Designing an antibody Fv against a MerR family regulator

A glutamine on one helix of the target, approached by both the heavy and the light chain, is the landmark of this site. The target is a MerR family transcriptional regulator from a Chloroflexota bacterium, possibly just one domain of it. All structures and outcomes here are computed predictions, and none has been checked by experiment.

Target: MPVEIKGTVYYKITESSQLSGVSKSTIHRWIREGIITGGKLRNRNGWRLFTEEDIAEIKAEAGIVWTESDSE

Starting Fv: VH: EVQLQQSGPELVKPGASVKVSCKASGYTFTDYSMYWVKQSHGKSLEWIGYIDPDDGDISYNQKFKGKATLTVDKSSSTAFMHLNSLTSEDSAVYYCARLSHGRGVRLDYWGQGTSVTVSS VL: DIVLTQSPASLAVSLGQRATISCKASQSLEGFGNSYLNWYQQKPGQPPKLLIYAASNRASAIPARFSGSGSGTDFTLNIHPVQEEDAATYYCQQMLYSPRTFGGGTKLEIK

Predicted starting complex, target first:
């Protein structure tokens, strides 16, 4: 479930993965490798927090090129 | 082949609890979130929540927070839903369903359903 | 919560004809370059079966007579030509907003 903090809606990794269509392991790798800029915020329990803009960044990175695997 | 095998029907009294199991086979259990869905007789489907077996991440529909508790056992590839303080309003068929993503999020495989009947 | 309104609540269609089922959402289901609307078929005594995801993509092994269209708040499931085994209840579902919600269902009968 997304969380609102000071008017901004945040998503944890699982919902971000669901909405972007990118696996959690790929999102972690992209953060680690600097391919995406989002997902650096964490809550008190250590969960990564993503904004709507961060999810859009993840989706955009995944969708740069259409492939045959997308049409199966 | 992907299969989700749910536990059998439950007939229980008001105030009791029930634990529904959903055993996954034919895929890597920790790669996919597990959704739970309620279907009351003659009514539409209601999302209860999901649990991700990889890290235990959980999201509940607010309507079911406090009523349902979702857990997983990775070693047996089994998801569980615990329903407490049962009333006649909880009588329904309950489904587990696997979340698939990629080109679009969808529930691609469903368990056969578990009927829960709360008799007054 | 996002309300999905299906119409009609039921319909009877002759074998070989076209069935058209509408799903209207209380808010746009477009986000992140995608449409978050799925369709499921459910026969009595069975779990729902995925037909269409992301508004228009057929799920694995679903026959071409099932097609989905629409965007924003208005979505349509078409079945053409209707066959006897298509008698079922059909549900739309949105996956963009929490909580995830389903339409009220549309019962298809073959007359």
């Amino acid at each position: 479930m997304p969380v609102e903090i000071k008017g901004t809606v945040y998503y944890k990794i699982t919902e971000s993965s669901q909405l972007s269509g990118v696996s959690k392991s790929t999102i972690h790798r992209w953060i680690r490798e600097g391919i995406i800029t989002g997902g650096k915020l964490r809550n008190r329990n250590g969960w990564r927090l993503f904004t709507e803009e961060d999810i859009a960044e993840i989706k955009a990175e995944a969708g740069i090129v259409w492939t045959e695997s997308d049409s199966e | 082949e992907v299969q989700l095998q749910q536990s059998g029907p439950e007939l229980v009294k008001p105030g009791a609890s029930v634990k529904v199991s959903c055993k996954a086979s034919g895929y890597t259990f920790t790669d996919y979130s597990m959704y739970w869905v309620k279907q009351s007789h003659g009514k539409s489907l209601e999302w209860i929540g999901y649990i991700d077996p990889d890290d235990g991440d959980i999201s509940y529909n607010q309507k079911f927070k406090g009523k349902a508790t979702l857990t997983v056992d990775k070693s047996s590839s089994t998801a569980f839903m615990h329903l407490n303080s049962l009333t006649s309003e909880d009588s329904a068929v309950y489904y587990c369903a696997r979340l698939s993503h990629g080109r679009g999020v969808r529930l691609d495989y469903w368990g056969q359903g578990t009927s829960v009947t709360v008799s007054s | 919560d996002i309300v999905l309104t299906q119409s009609p609540a039921s319909l009877a269609v002759s074998l070989g004809q076209r069935a058209t089922i509408s799903c209207k959402a209380s808010q746009s289901l477009e986000g992140f370059g995608n449409s978050y609307l799925n369709w499921y078929q459910q026969k009595p005594g069975q779990p729902p079966k995925l037909l269409i995801y992301a508004a228009s993509n057929r799920a694995s092994a679903i026959p071409a007579r099932f097609s989905g269209s629409g965007s924003g708040t208005d979505f349509t499931l078409n079945i053409h030509p209707v066959q006897e085994e298509d008698a079922a209840t059909y549900y739309c579902q949105q996956m963009l907003y929490s909580p995830r919600t389903f339409g009220g269902g549309t019962k298809l009968e073959i007359k």

Numbering is sequential along each chain, without an antibody numbering scheme. The glutamine is target Gln18. Each variant is made from, and compared with, the running best, initially the starting Fv.

Introduced together, heavy Tyr35 to Ser and light Phe32 to Ile are a predicted setback for binding. Heavy Tyr35, in CDR-H1, hydrogen bonds to target Gln18 and rests against it. Light Phe32, in CDR-L1, covers a helical patch of target Leu19, Glu52, Ile55, Ala56 and Lys59. With both rings gone the Fv cannot be placed reliably, and neither mutation can be blamed individually.

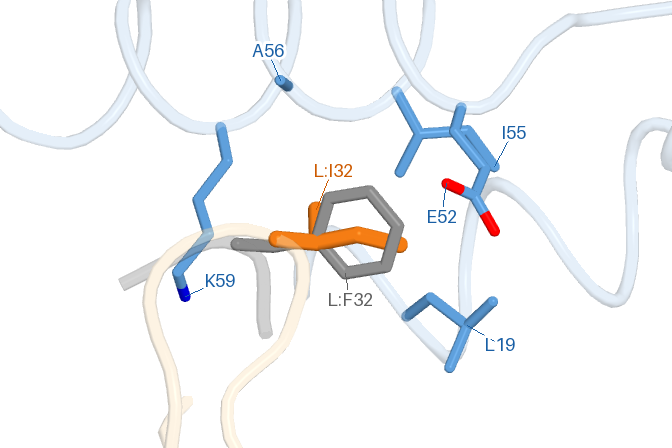
Light Phe32 to Ile near target Leu19, Ile55 and Ala56, with the old side chain gray, the new one orange and target residues blue. Dashes in these pictures mark polar contacts in a single prediction; the discussion ignores those that don't recur across predictions.

Light Phe32 to Asp on its own: a probable impairment in the model. The binding geometry becomes uncertain, but a short carboxylate seems ill suited to a largely nonpolar patch bordered by target Glu52.

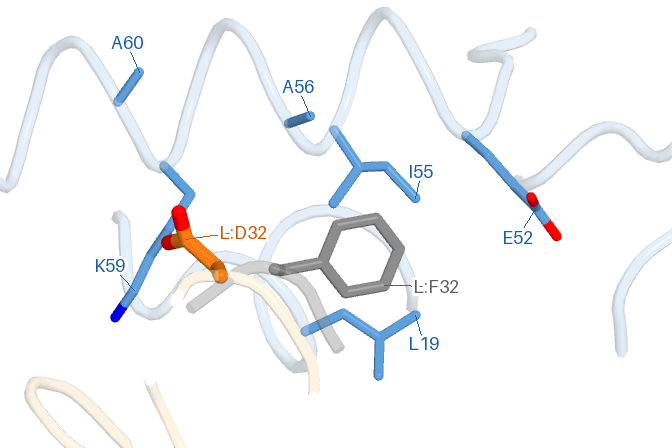
Light Phe32 to Asp, laid onto the earlier design's pose, near target Leu19, Glu52 and Ile55.

For binding, heavy Asp57 to Gly is predicted to be harmful. This CDR-H2 aspartate forms a salt bridge with target Lys12, hydrogen bonds to target Thr14, and lies against Thr14 and Trp47. Glycine has no side chain to do any of that, and no convincing complex emerges.

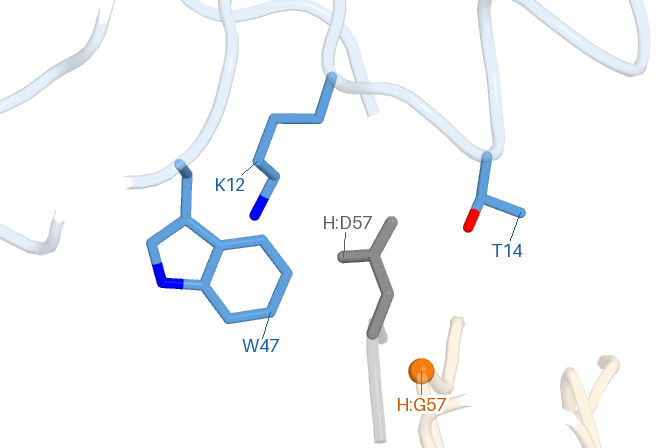
Heavy Asp57 to Gly beside target Lys12, Thr14 and Trp47.

Heavy Tyr50 to Asp is an expected setback. The tyrosine, also in CDR-H2, lies across target Thr14 and Gln18. The variant has no dependable placement, plausibly because aspartate is too small to replace the ring's surface.

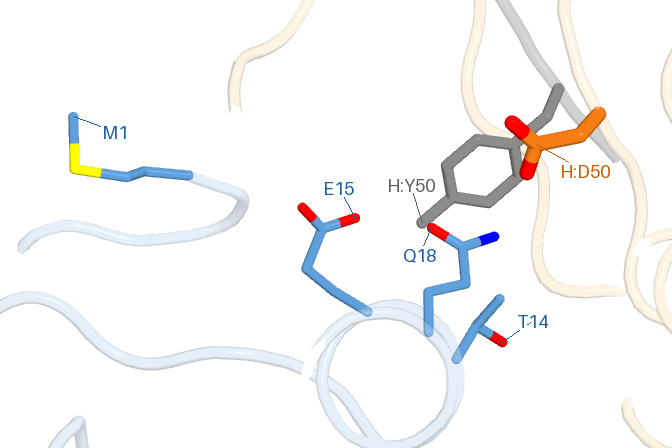
Heavy Tyr50 to Asp near target Thr14, Glu15 and Gln18.

Light Tyr36 to Ile: another probable impairment, as modelled. This CDR-L1 tyrosine leans on target Leu19 and hydrogen bonds to its backbone. Isoleucine lacks both the reach and the hydroxyl, though the pose is too uncertain to show which matters.

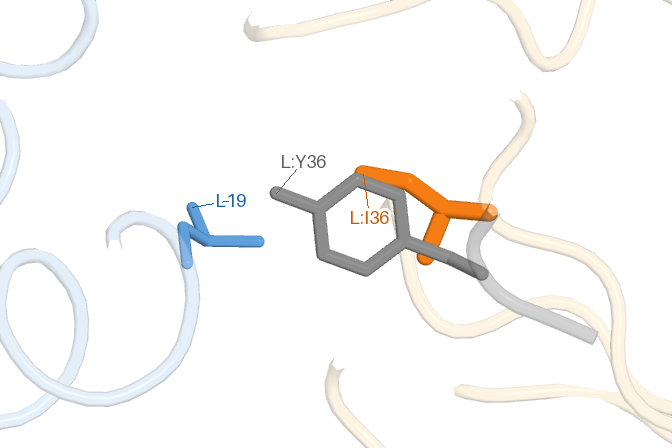
Light Tyr36 to Ile next to target Leu19.

Light Phe32 to Leu is computed to harm binding. Leucine keeps the hydrophobic character, yet the Fv again finds no clear position. The patch between target Leu19 and Ile55 seems to need a broad, flat side chain.

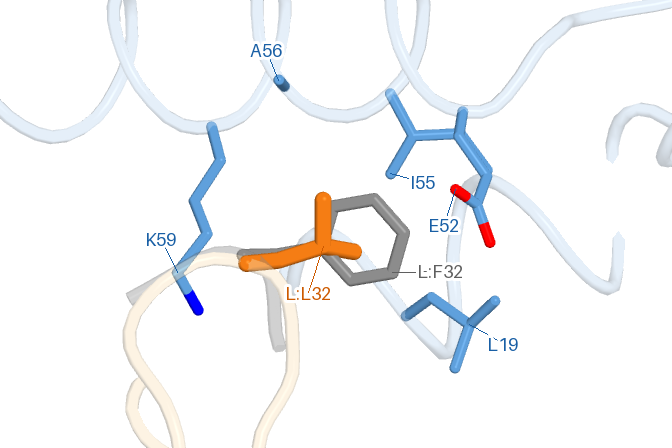
Light Phe32 to Leu with target Leu19, Glu52, Ile55, Ala56 and Lys59.

Introduced as a pair, heavy Tyr35 to Leu and heavy Ser59 to Pro are a predicted setback. Heavy Ser59, in CDR-H2, touches target Met1 and hydrogen bonds to its backbone. The pair removes that hydroxyl and the tyrosine at target Gln18, and the unresolved pose leaves their contributions unclear.

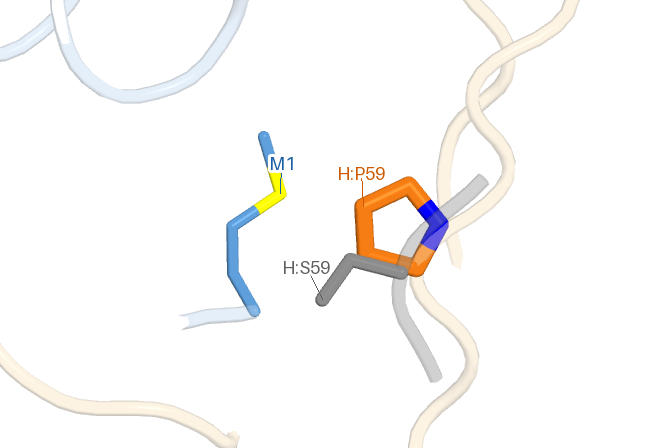
Heavy Ser59 to Pro beside target Met1.

Light Gly31 to Lys: a probable improvement in computed binding. The glycine, in CDR-L1, makes no lasting contact, whereas lysine reaches target Glu52 and forms a salt bridge. It apparently gains by pairing a charge at the rim of the patch while leaving light Phe32 in place. This becomes the running best.

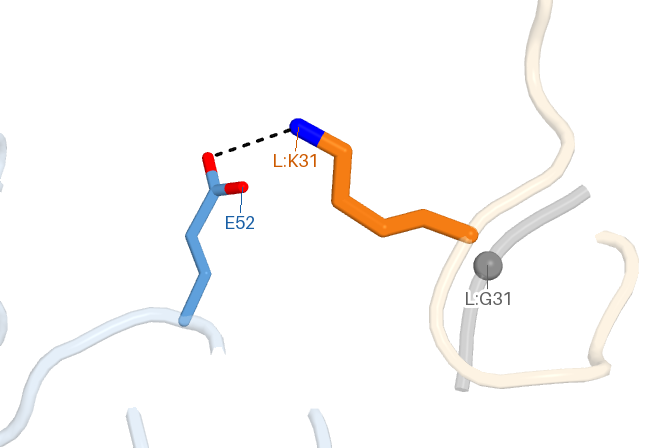
Light Gly31 to Lys next to target Glu52.

For binding, heavy Tyr35 to Phe is predicted to be about inconsequential. The hydrogen bond to target Gln18 disappears and phenylalanine keeps no consistent target contact, so the hydroxyl looks dispensable. The ring might help support the neighboring loops, but the contacts do not establish that. The running best keeps tyrosine.

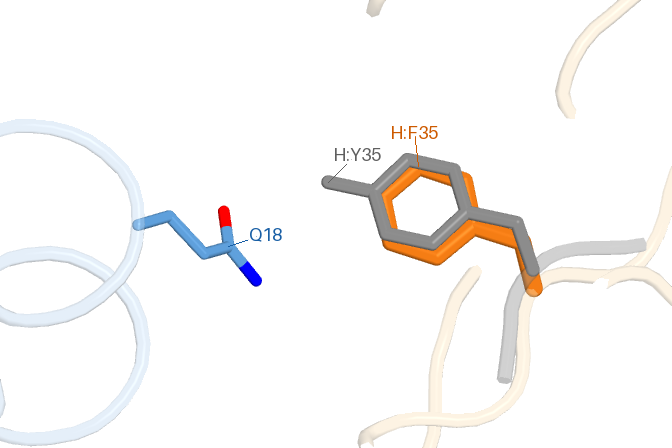
Heavy Tyr35 to Phe beside target Gln18.

Introduced into the running best, heavy Asp57 to His is a large predicted setback. No trustworthy pose remains. Histidine is bulkier and cannot offer target Lys12 a negative charge, which may explain the loss.

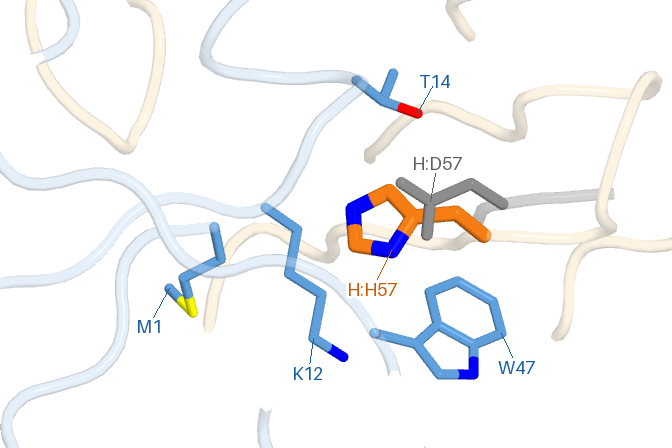
Heavy Asp57 to His near target Lys12, Thr14 and Trp47.

Heavy Tyr50 to Pro: probable severe impairment in the model. The complex is poorly defined. Like aspartate, proline presumably cannot cover target Thr14 and Gln18, and it may also distort the backbone.

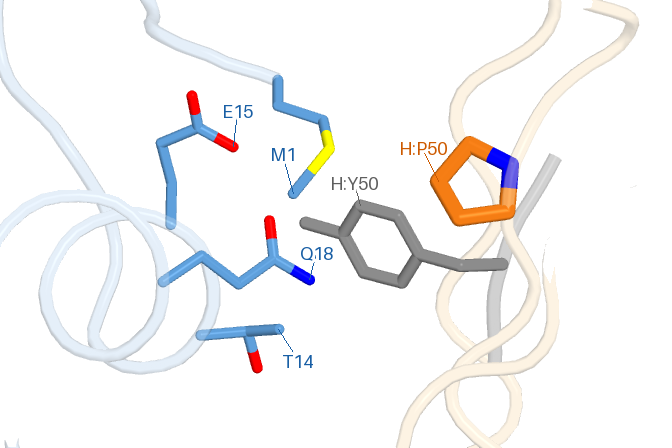
Heavy Tyr50 to Pro near target Thr14, Glu15 and Gln18.

Light Phe32 to Trp is predicted to be beneficial. In the running best, phenylalanine contacts target Leu19, Glu52, Ile55 and Ala56. Tryptophan keeps these, reaches target Lys59 as the starting design did, and adds a hydrogen bond to the Glu52 backbone. A wider ring with an NH donor seems to offer what aspartate and leucine could not. It joins light Lys31 in the running best.

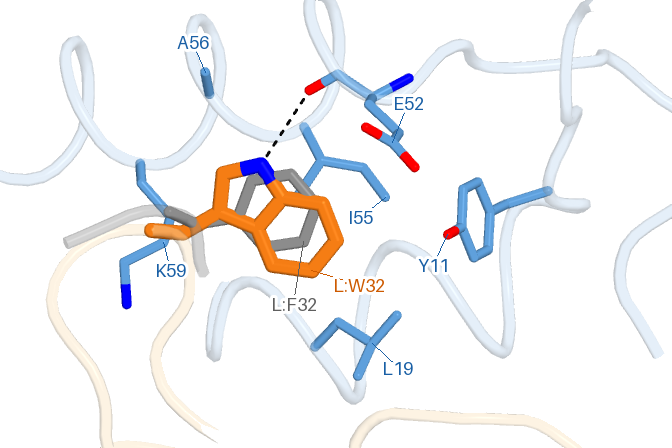
Light Phe32 to Trp with target Leu19, Glu52, Ile55, Ala56 and Lys59.

Together, heavy Asp57 to Thr and light Tyr36 to Phe are a large expected setback. Threonine still touches target Thr14 but loses the hydrogen bond to it, the Lys12 salt bridge and the Trp47 contact. Phenylalanine stays against target Leu19 without the backbone hydrogen bond. Nearby, heavy Asp55 leaves target Trp47 and heavy Ser59 loses its bond to target Met1. Heavy Asp52 gains a hydrogen bond to target Thr14 and heavy Asp54 settles against target Lys24, evidently too little to compensate. Either mutation could account for much of the drop.

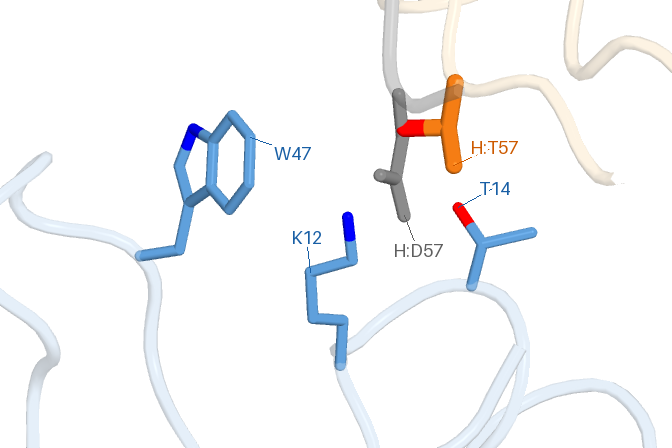
Heavy Asp57 to Thr beside target Lys12, Thr14 and Trp47.

Heavy Gly102 to Pro with heavy Val105 to Arg: probable severe impairment of modelled binding. Both sit in CDR-H3, where the glycine only grazes target Gly21 and the valine rests on target Gln18. Proline could restrict the loop and arginine could crowd the helix, but without a credible pose these remain guesses.

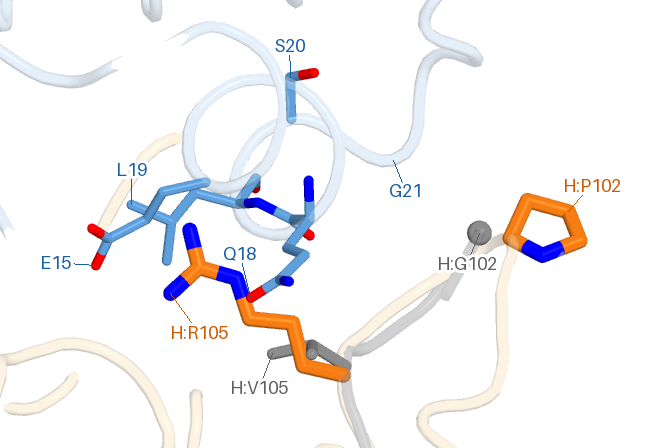
Heavy Val105 to Arg and heavy Gly102 to Pro, laid onto the earlier design's pose, near target Gln18, Leu19 and Gly21.

For binding, heavy Asp57 to Tyr plus heavy Leu99 to Phe is predicted to be very harmful. The pair removes the charge facing target Lys12 and enlarges a CDR-H3 side chain that lies against target Gln18. The Fv's placement is uncertain. Since other replacements of heavy Asp57 also fare poorly, this says little about heavy Leu99 alone.

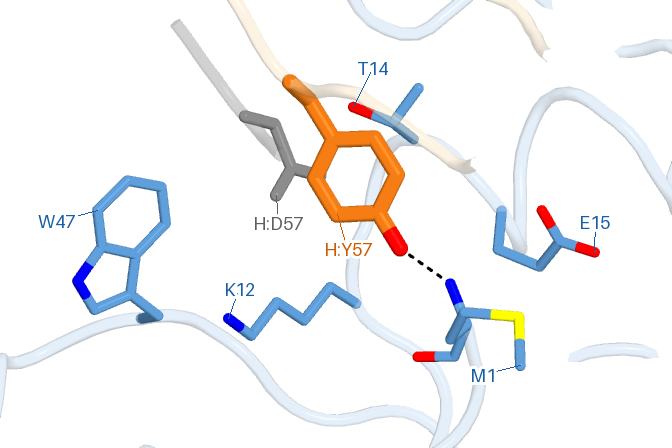
Heavy Asp57 to Tyr near target Lys12, Thr14 and Trp47.

Heavy Asp55 to Tyr is a computed setback. This CDR-H2 aspartate forms a salt bridge with target Lys24 and touches target Trp47. Tyrosine lies against both and hydrogen bonds to target His28, while heavy Asp52 gains a hydrogen bond to target Thr14 and closer contact with Lys24. The new contacts apparently do not make up for the lost charge or added bulk.

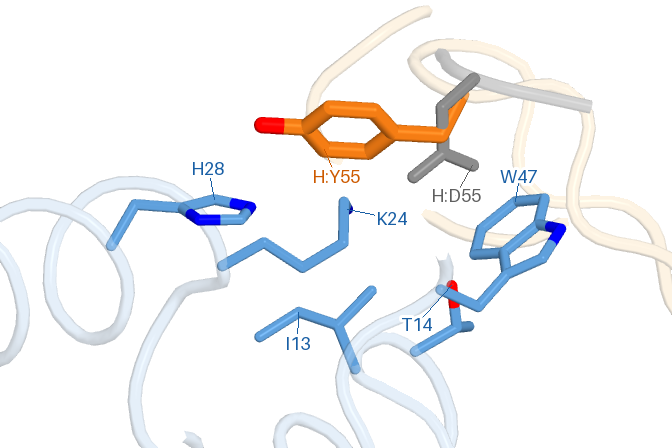
Heavy Asp55 to Tyr near target Lys24, His28 and Trp47.

Heavy Asp55 to Asn with light Asn34 to Asp: a probable improvement in predicted binding. Heavy Asn55 gives up the target Lys24 salt bridge but stays against Trp47 and hydrogen bonds to Thr14. Heavy Asp52 and Asp54 still pair with that lysine, which may make a small neutral residue acceptable here. In CDR-L1, light Asn34 only brushes target Lys59, while aspartate forms a salt bridge with it, and light Tyr36 now hydrogen bonds to it too. Heavy Asp52 gains a hydrogen bond to target Thr14 as heavy Asp57 loses its own, and heavy Asp54 settles against target Lys24. The credit cannot be divided, and both mutations are carried forward.

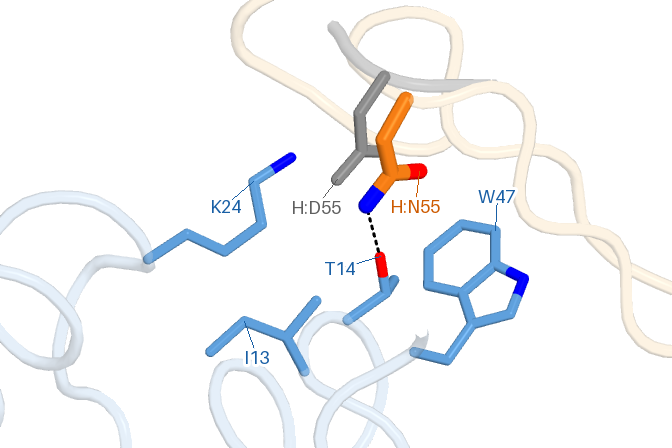
Heavy Asp55 to Asn near target Thr14, Lys24 and Trp47.

That variant is the overall best, carrying light Lys31, Trp32 and Asp34 and heavy Asn55. Its predicted binding is far better than the start's, though confidence in the modelled interface is only moderate.

Final Fv: VH: EVQLQQSGPELVKPGASVKVSCKASGYTFTDYSMYWVKQSHGKSLEWIGYIDPDNGDISYNQKFKGKATLTVDKSSSTAFMHLNSLTSEDSAVYYCARLSHGRGVRLDYWGQGTSVTVSS VL: DIVLTQSPASLAVSLGQRATISCKASQSLEKWGDSYLNWYQQKPGQPPKLLIYAASNRASAIPARFSGSGSGTDFTLNIHPVQEEDAATYYCQQMLYSPRTFGGGTKLEIK

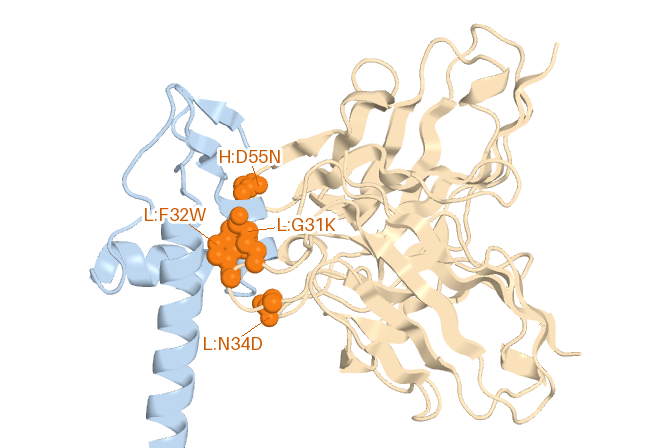
The whole final complex, target pale blue and Fv pale orange, with side chains that differ from the start as orange spheres.

On the light chain, the predictions favor a large aromatic at 32, tryptophan above all, over the patch around target Leu19 and Ile55. They favor flanking it with complementary charges: lysine at light 31 for target Glu52 and, less certainly, aspartate at light 34 for target Lys59. Tyrosine suits light 36, where it reaches the target Leu19 backbone. Light Arg100, never varied, pairs with target Glu15 and hydrogen bonds to Gln18.

On the heavy chain, they favor aspartate at 57 facing target Lys12 and tyrosine at 50 over target Thr14 and Gln18. Heavy 35 accepts tyrosine or phenylalanine. Heavy 55 appears to suit a small polar residue, with the unvaried heavy Asp52 and Asp54 serving target Lys24. The predictions argue against losing the rings at light 32, light 36 or heavy 50, removing the charge at heavy 57, or putting tyrosine at heavy 55. Bulkier or stiffer CDR-H3 residues also look risky, though they were only tried in pairs of mutations.